Side-chain replacements in a minibinder against a Fic family protein

The target, a Fic family protein from Alphaproteobacteria, or possibly one domain of it: MTPAGFAAQAAHLLAEINAIHPFREGNGRTQLTFLALLARHVGLPFNAEVLDRERVIEAMIESFAGSEQPLATLILDIVTEP

The starting binder, 83 residues long: EEEIKYIRAALAFVNAGGVEKGGLSDEEVLEAFIKVIDEWSEEEFEELLEKVGDYSEEEKERLRVFVKGVRRNRKILRNILNA

In silico complex, binder last:
Amino acid sequence: MTPAGFAAQAAHLLAEINAIHPFREGNGRTQLTFLALLARHVGLPFNAEVLDRERVIEAMIESFAGSEQPLATLILDIVTEP
Amino acid sequence: EEEIKYIRAALAFVNAGGVEKGGLSDEEVLEAFIKVIDEWSEEEFEELLEKVGDYSEEEKERLRVFVKGVRRNRKILRNILNA
């Protein structure tokens, strides 16, 4: 799976999960670690240093507001950065 | 039993924010979630969850919420897993 394809599908998955229970502490961390499991499964790196709690929260807020693009961009950065 | 191992792994994972894997590898944890989300019925999931007495109701609820969200999006999960 390409990094861009993974990022798009993963962003949509996380956005849908957050639509049920947005922005609870621990919920975001669990989702990102689950994302890491998925990335490893498809053979992509997971650059945890790109993760920033504030950036994740902001991306989740934007997805709830109807724009998944910030979340997809965040995931793409995580799985493409060395 | 093996089912209890899977539900415990999922509980540990969700409640530790993914840091704790209950002694399982990443692949085994993913397998546990695939079983919980895609293979088990809601009734089977709830029945097994009730058998785990060393987790609080709040901890069990965190797993329920996560599982509900992913179950609603099984097609996306399958696309990722099978790509």
């Amino acid at each position: 799976m390409t990094p861009a394809g993974f990022a798009a599908q993963a962003a949509h998955l996380l956005a849908e999960i957050n639509a049920i229970h947005p922005f609870r502490e621990g919920n975001g961390r669990t989702q990102l670690t689950f994302l890491a499991l998925l990335a490893r499964h498809v053979g992509l790196p997971f650059n945890a240093e790109v993760l920033d709690r504030e950036r994740v929260i902001e991306a989740m807020i934007e997805s709830f507001a109807g724009s998944e693009q910030p979340l997809a961009t965040l995931i793409l950065d995580i799985v493409t950065e060395p | 039993e093996e089912e209890i191992k899977y539900i415990r792994a999922a509980l540990a994972f969700v409640n530790a924010g993914g840091v704790e894997k209950g002694g399982l590898s990443d692949e085994e944890v993913l397998e546990a979630f695939i079983k919980v989300i895609d293979e088990w019925s809601e009734e089977e999931f709830e029945e097994l969850l009730e058998k785990v007495g060393d987790y609080s109701e709040e901890e069990k609820e965190r797993l329920r919420v996560f599982v509900k969200g992913v179950r609603r999006n099984r097609k996306i999960l399958r696309n990722i897993l099978n790509a």

The site is mostly helical. Target Leu13, Ile17, Phe34, Leu37 and Leu38 offer a hydrophobic surface, accompanied by the polar Gln9, Glu16, Thr30, Thr33, Arg40 and His41. The binder meets them with helices 1, 2 and 4. Every structure and outcome here reflects a computed view of the interface, not a laboratory measurement.

Each round makes one or two replacements in the template, the best design up to that point. Target residues are identified as such, and all others belong to the binder.

Round 1. Suppose Gly18→Asp and Asn73→Ala are introduced into the starting binder. What happens to its predicted binding?

Result: It improves, and the variant becomes the template. In helix 4, Ala73 rests against target Leu13 and Glu16 as asparagine does, while neighbouring Arg72 gains a salt bridge to that glutamate. Loop residue 18 only grazes target Thr33 in either form. A small, helix-favoring alanine may let the helix settle better, though neither replacement is tested alone.

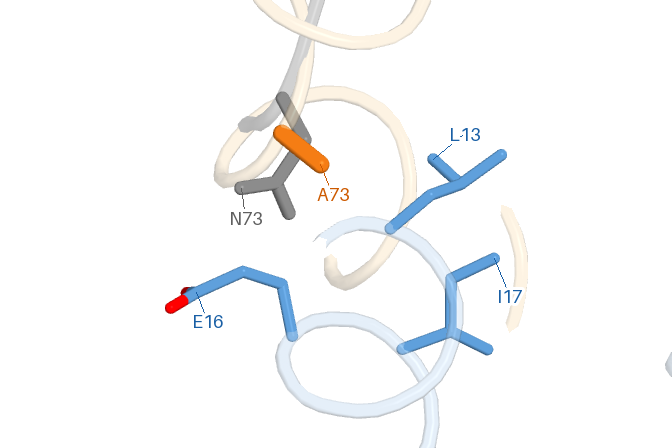
Asn73→Ala, with the old side chain gray, the new one orange, and target Leu13, Glu16 and Ile17 blue. The close-ups each come from a single predicted structure, whose polar contacts are dashed; the text counts only contacts that most of the models share.

Round 2. If the template acquires Phe13→Trp and Leu77→Tyr, which way does modelled binding move?

Result: Sharply downward, so the template stays. In helix 1, Trp13 keeps phenylalanine's contacts with target Thr30, Thr33 and Phe34 and adds target Leu37. In helix 4, Leu77 touches target Leu13, Phe34 and Leu38, but tyrosine loses both leucines. The larger side chains may fit this hydrophobic surface poorly, and either could be responsible.

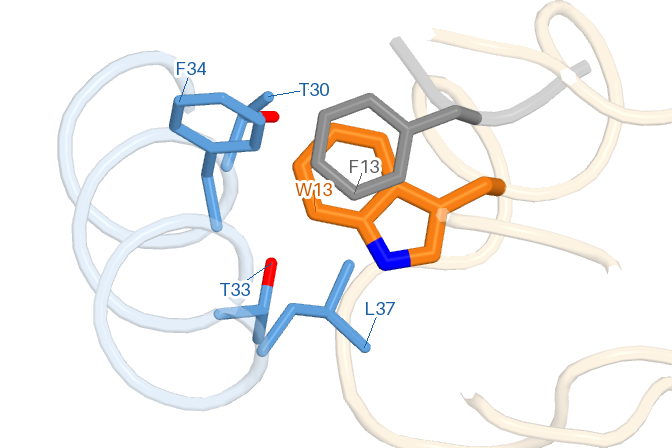
Phe13→Trp beside target Thr30, Thr33, Phe34 and Leu37.

Round 3. Would a variant with Phe33→Tyr and Ala83→Met be preferred over the template for engaging the target?

Result: No, they are predicted to bind about equally, and the template is kept. Phe33 in helix 2 lies against target Phe34, which tyrosine only brushes. At the chain's end, methionine gives up alanine's contact with target Met1. Neither contact appears essential here.

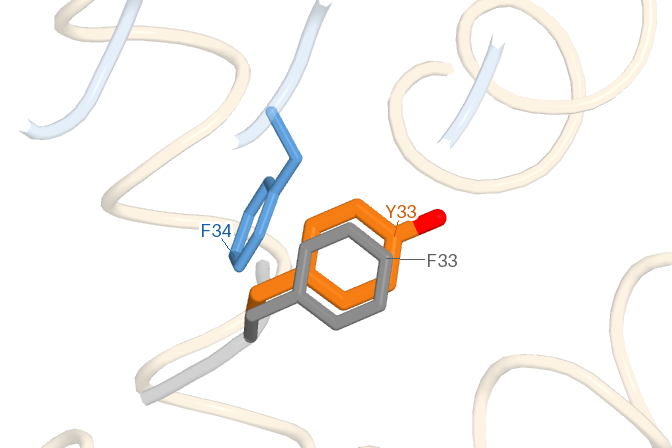
Phe33→Tyr beside target Phe34.

Round 4. Does a variant with Phe13→Ile and Lys68→Ala bind more tightly than the template?

Result: No, computed binding is weaker, and both are dropped. Ile13 retains target Thr33 but loses target Thr30 and Phe34. In helix 4, Ala68 scarcely reaches target Ile20, against which lysine packs. Both replacements shorten a contacting side chain, so lost packing is a plausible cause.

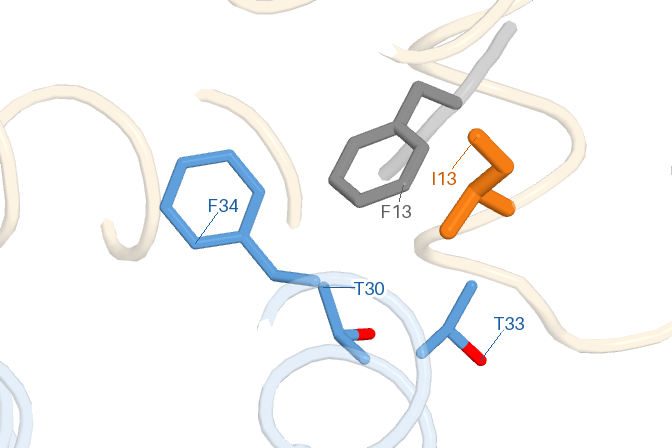
Phe13→Ile with target Thr30, Thr33 and Phe34.

Round 5. Do Gly17→Met and Val65→Leu together tend to improve or spoil binding?

Result: In the prediction they do neither, and the template stands. Met17 loses the backbone hydrogen bond that the loop glycine makes to target Thr33. In helix 4, leucine touches target His21 just as valine does. The loop's hydrogen bond seems dispensable.

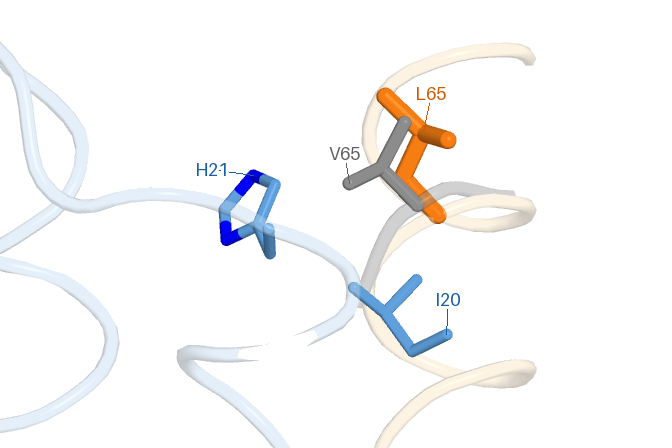
Val65→Leu near target Ile20 and His21.

Round 6. Can Phe33→Gln be made without fear of losing binding?

Result: No, binding is predicted to drop, so Phe33 stays. Glutamine hardly meets target Phe34, and Val29 loses its contact with target Leu37. Tyrosine also makes little contact in round 3, yet is tolerated. The aromatic ring may therefore matter for supporting the surrounding packing, which a flexible polar side chain would do less well.

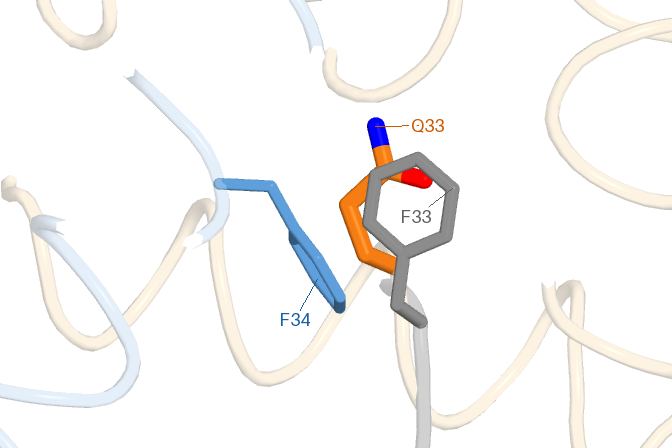
Phe33→Gln near target Phe34, with the old binder laid onto the new pose.

Round 7. Suppose Phe66→Ile is introduced. What becomes of binding?

Result: It is expected to weaken, and the template is unchanged. From helix 4, Phe66 spans target Ile17, Thr30 and Phe34, whereas isoleucine finds no lasting contact. Leu77 also loses target Phe34 and Leu38. The shorter, branched side chain probably cannot fill the space the ring occupies.

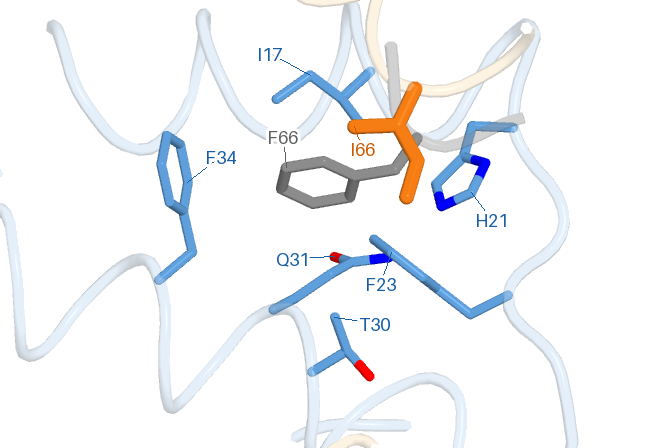
Phe66→Ile among target Ile17, His21, Phe23, Thr30, Gln31 and Phe34.

Round 8. If the template takes on Leu30→Ile, in which direction does binding move?

Result: Predicted binding stays flat, and Leu30 is retained. Both isomers reach from helix 2 to target Leu37 and His41. This position appears to accept a change of branching when size and hydrophobic character are preserved.

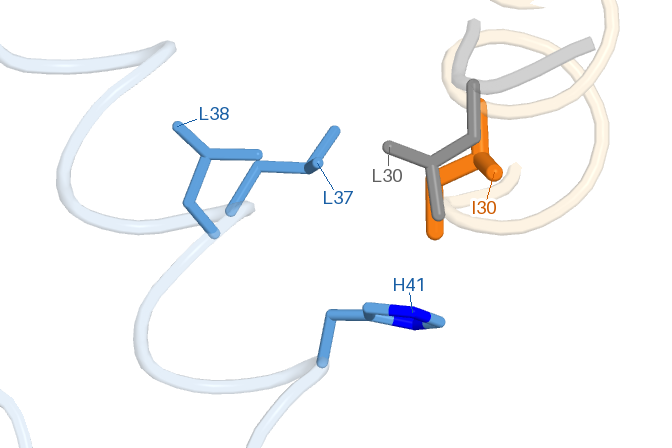
Leu30→Ile with target Leu37, Leu38 and His41.

Round 9. Would a variant carrying Ile76→Thr and Ala83→Ser be preferred over the template?

Result: Yes, it is predicted to bind better and becomes the template. In helix 4, Thr76 keeps isoleucine's contacts with target Gln9, His12 and Leu13, and residue 83 still touches target Met1. These unchanged contacts do not explain the gain, although threonine may suit its partly polar surroundings better.

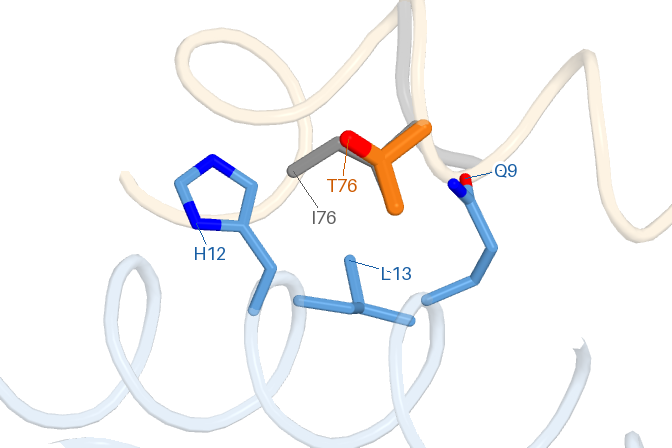
Ile76→Thr beside target Gln9, His12 and Leu13.

Round 10. With Asp26→Pro and Phe33→Ser, does the binder hold the target more tightly?

Result: No, modelled binding is far weaker, and neither is kept. In helix 2, Pro26 trades aspartate's salt bridge to target Arg40 for packing against target Leu37 and Arg40. Ser33 all but loses target Phe34. Removing the ring plausibly hurts as in round 6, and the missing charge or proline's restricted backbone may add to the cost.

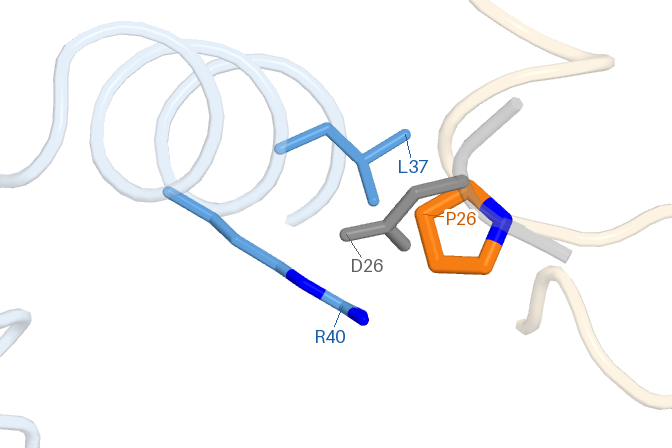
Asp26→Pro with target Leu37 and Arg40.

Round 11. Is Glu1→Ser likely to improve binding or spoil it?

Result: It improves predicted binding, and Ser1 joins the template. Neither residue makes sustained contact with the target from this end of the chain. Elsewhere, Thr76 gains a hydrogen bond to target Glu16 as Arg72 loses its salt bridge there, and Ile80 picks up target Leu13 as Leu77 releases it. The effect seems indirect, and the contacts do not reveal its cause.

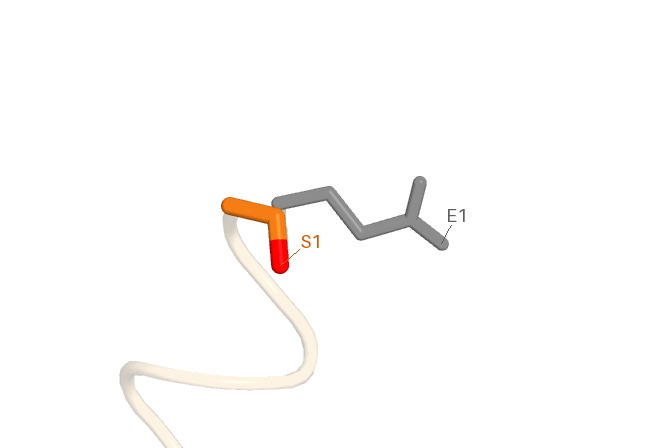
Glu1→Ser, with no target residue close enough to draw.

Round 12. Can Ala73→Tyr and Ile80→Asn be adopted without sacrificing binding?

Result: No, predicted binding falls steeply, and the template stays. The variant cannot be placed reliably on the target, so its contacts are unknown. In the template, Ala73 sits against target Leu13 and Glu16, while Ile80, further along helix 4, meets target Phe6, Gln9, Leu13 and Leu38. Tyrosine may crowd a tight spot, and asparagine may put a polar amide in a largely hydrophobic one.

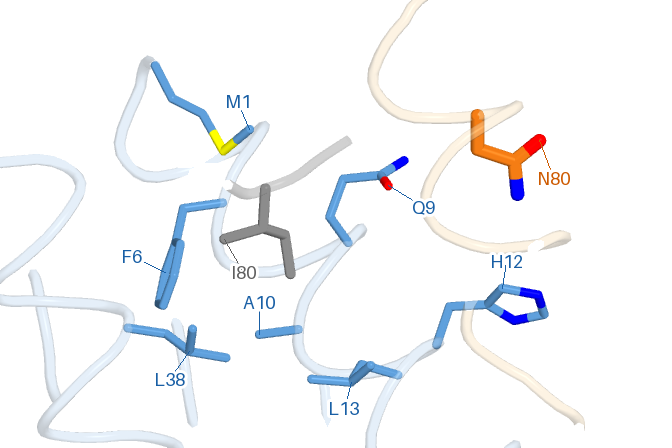
Ile80→Asn, with the variant laid onto the earlier design's pose, near target residues including Phe6, Gln9, Leu13 and Leu38.

Round 13. Suppose the binder receives Phe13→His and Leu30→Asn. How does binding respond?

Result: It weakens in the prediction, so both are set aside. The binder takes a different pose, with His13 hydrogen bonding to target Asn27, Thr30 and Thr33 but lacking phenylalanine's contact with target Phe34. Asn30 loses leucine's hold on target Leu37 and His41. The new polar contacts apparently do not repay the lost hydrophobic packing.

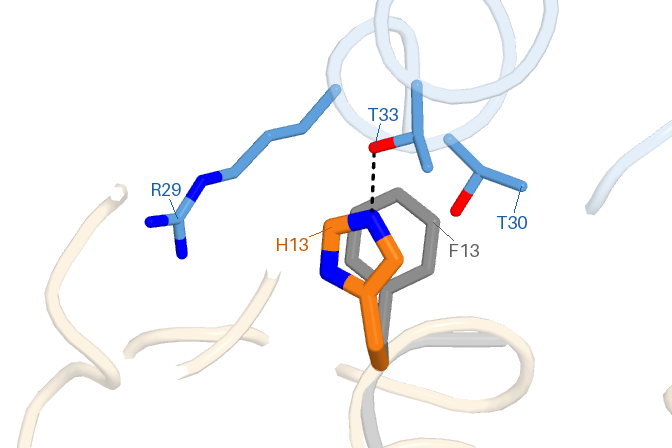
Phe13→His near target Arg29, Thr30 and Thr33, with the old binder laid onto the new pose.

Round 14. If Gly17→Asp enters the template, where does binding go?

Result: Essentially nowhere, as computed, and Gly17 remains. Glycine's backbone hydrogen bonds to target Arg29 and Thr33 disappear, and aspartate makes no stable contact in their place. Together with round 5, this suggests that these bonds bring little net benefit, perhaps because water can substitute for them.

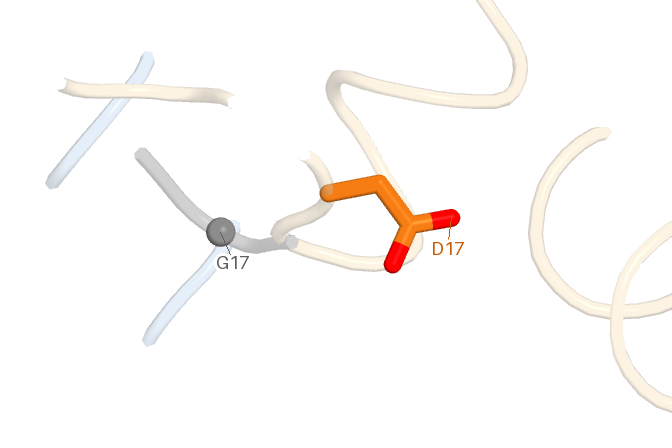
Gly17→Asp, with the old binder laid onto the new pose and no target residue near enough to draw.

Round 15. Would Gly69→Ser with Thr76→Ile be favored over the template?

Result: No, the template is predicted to bind better and is kept. In helix 4, Ser69 packs against target Ile17, which glycine only skims. Ile76 touches target His12 and Leu13, but loses target Gln9 and has no hydroxyl to bond with target Glu16. This agrees with round 9 in suggesting threonine at 76, though each comparison includes another replacement.

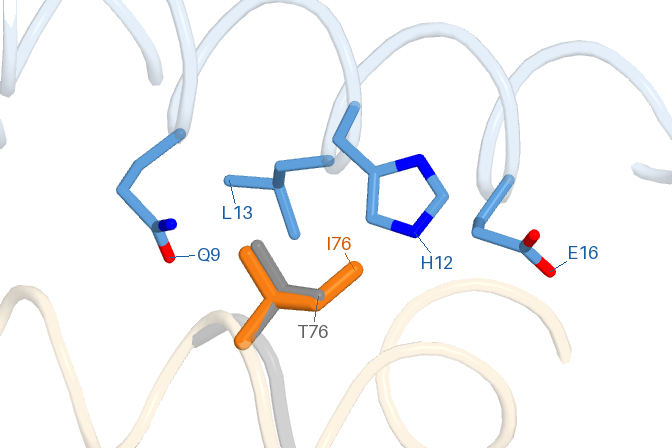
Thr76→Ile with target Gln9, His12, Leu13 and Glu16.

Round 16. Does a variant with Phe13→Gln and Val19→Leu bind more tightly?

Result: No, its predicted binding is much weaker, and it is discarded. Gln13 loses target Thr30 and Phe34 and only grazes target Thr33, while Val14 loses its backbone hydrogen bond to target Thr30. In the loop, Leu19 turns valine's marginal contacts into packing against target Thr33 and Leu37. That gain may be too little to offset the missing ring.

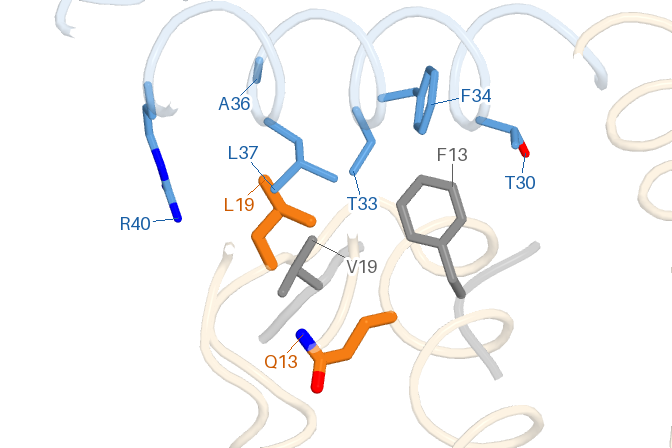
Val19→Leu and Phe13→Gln with target Thr30, Thr33, Phe34, Ala36, Leu37 and Arg40.

Round 17. Do Val29→Leu and Lys68→Trp tend to help or harm binding?

Result: They harm modelled binding severely, and the template stands. Residue 29 in helix 2 touches target Leu37 either way, and neither lysine nor tryptophan at 68 holds a contact here. The local contacts thus leave the drop unexplained. Hydrogen bonds from Val14 to target Thr30 and from Thr76 to target Glu16 vanish, hinting that added bulk disturbs how the binder sits.

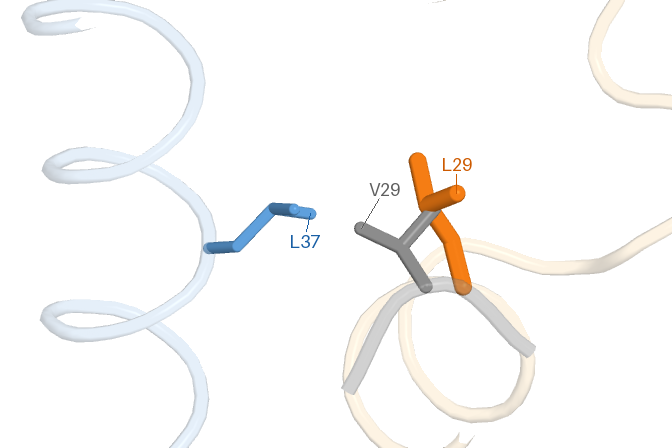
Val29→Leu beside target Leu37.

Round 18. Can Val65→Glu be introduced without worry about losing binding?

Result: Yes, binding is expected to hold steady, though the template keeps Val65. Valine now only brushes target Asn27, whereas glutamate reaches target Arg24 and forms a salt bridge. The cost of taking the charges partly out of water may cancel their attraction.

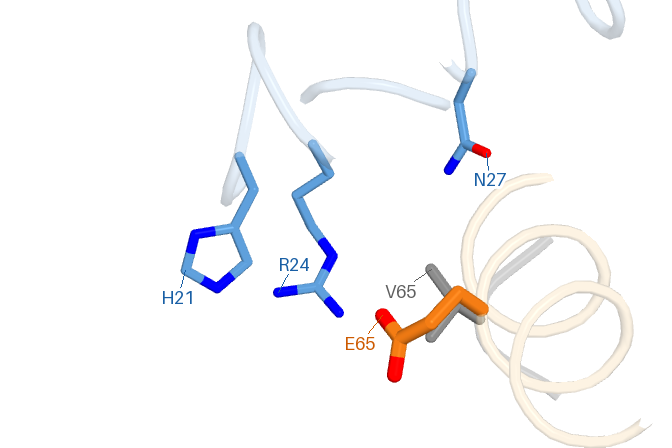
Val65→Glu near target His21, Arg24 and Asn27.

Round 19. Suppose Lys21→Arg and Phe66→Leu are made together. What happens to binding?

Result: It is predicted to weaken, and neither is carried forward. Loop residue 21 remains near a like charge, with lysine close to target Arg29 and arginine close to target Arg40. Leu66 keeps target Phe34 but loses target Thr30, which Phe13 also releases. Reduced reach at 66 would fit round 7, although the arginine may contribute.

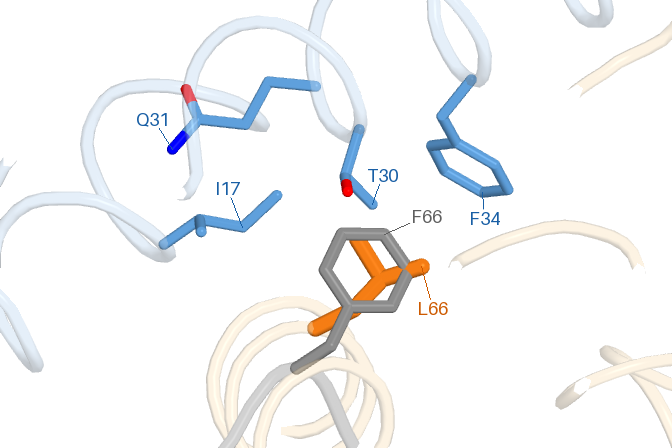
Phe66→Leu with target Ile17, Thr30, Gln31 and Phe34.

The best design overall is the template from round 11: SEEIKYIRAALAFVNAGDVEKGGLSDEEVLEAFIKVIDEWSEEEFEELLEKVGDYSEEEKERLRVFVKGVRRARKTLRNILNS

It carries Glu1→Ser, Gly18→Asp, Asn73→Ala, Ile76→Thr and Ala83→Ser. Its predicted binding is far better than that of the starting binder, and its interface is modelled with confidence.

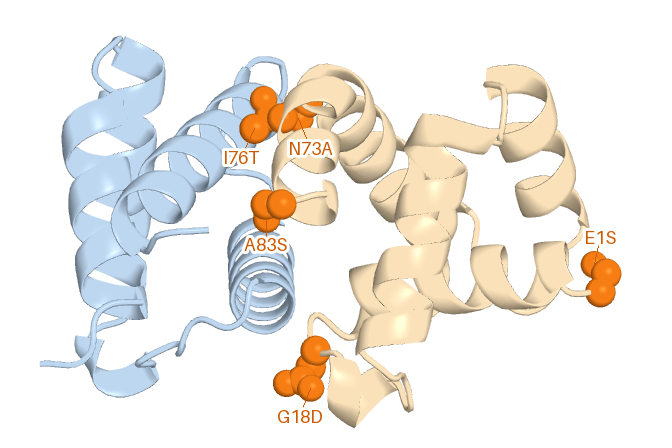
The whole final complex, with the target pale blue, the binder pale orange and the side chains that differ from the start as orange spheres.

For this target, the predictions favor a cluster of aromatic rings from binder Phe13, Phe33 and Phe66 around target Phe34. Single replacements support the rings at 33 and 66, with tyrosine apparently acceptable at 33. Every variant lacking Phe13 fares worse, though each has a second change. Around this cluster, the favored design uses aliphatic side chains: Val29 and leucine or isoleucine at 30 against target Leu37, and Leu77 and Ile80 against target Leu38.

Where the surface turns polar, the predictions lean toward a small Ala73, a Thr76 that can hydrogen bond to target Glu16, and an Asp26 paired with target Arg40, all inferred from double replacements. Away from the interface, they prefer serine to glutamate at position 1. Positions 17 and 65 accept the hydrophobic and acidic side chains tried without benefit, even when a salt bridge forms. The predictions argue against removing the central rings, making the hydrophobic contacts polar, or adding bulk where smaller side chains already fit.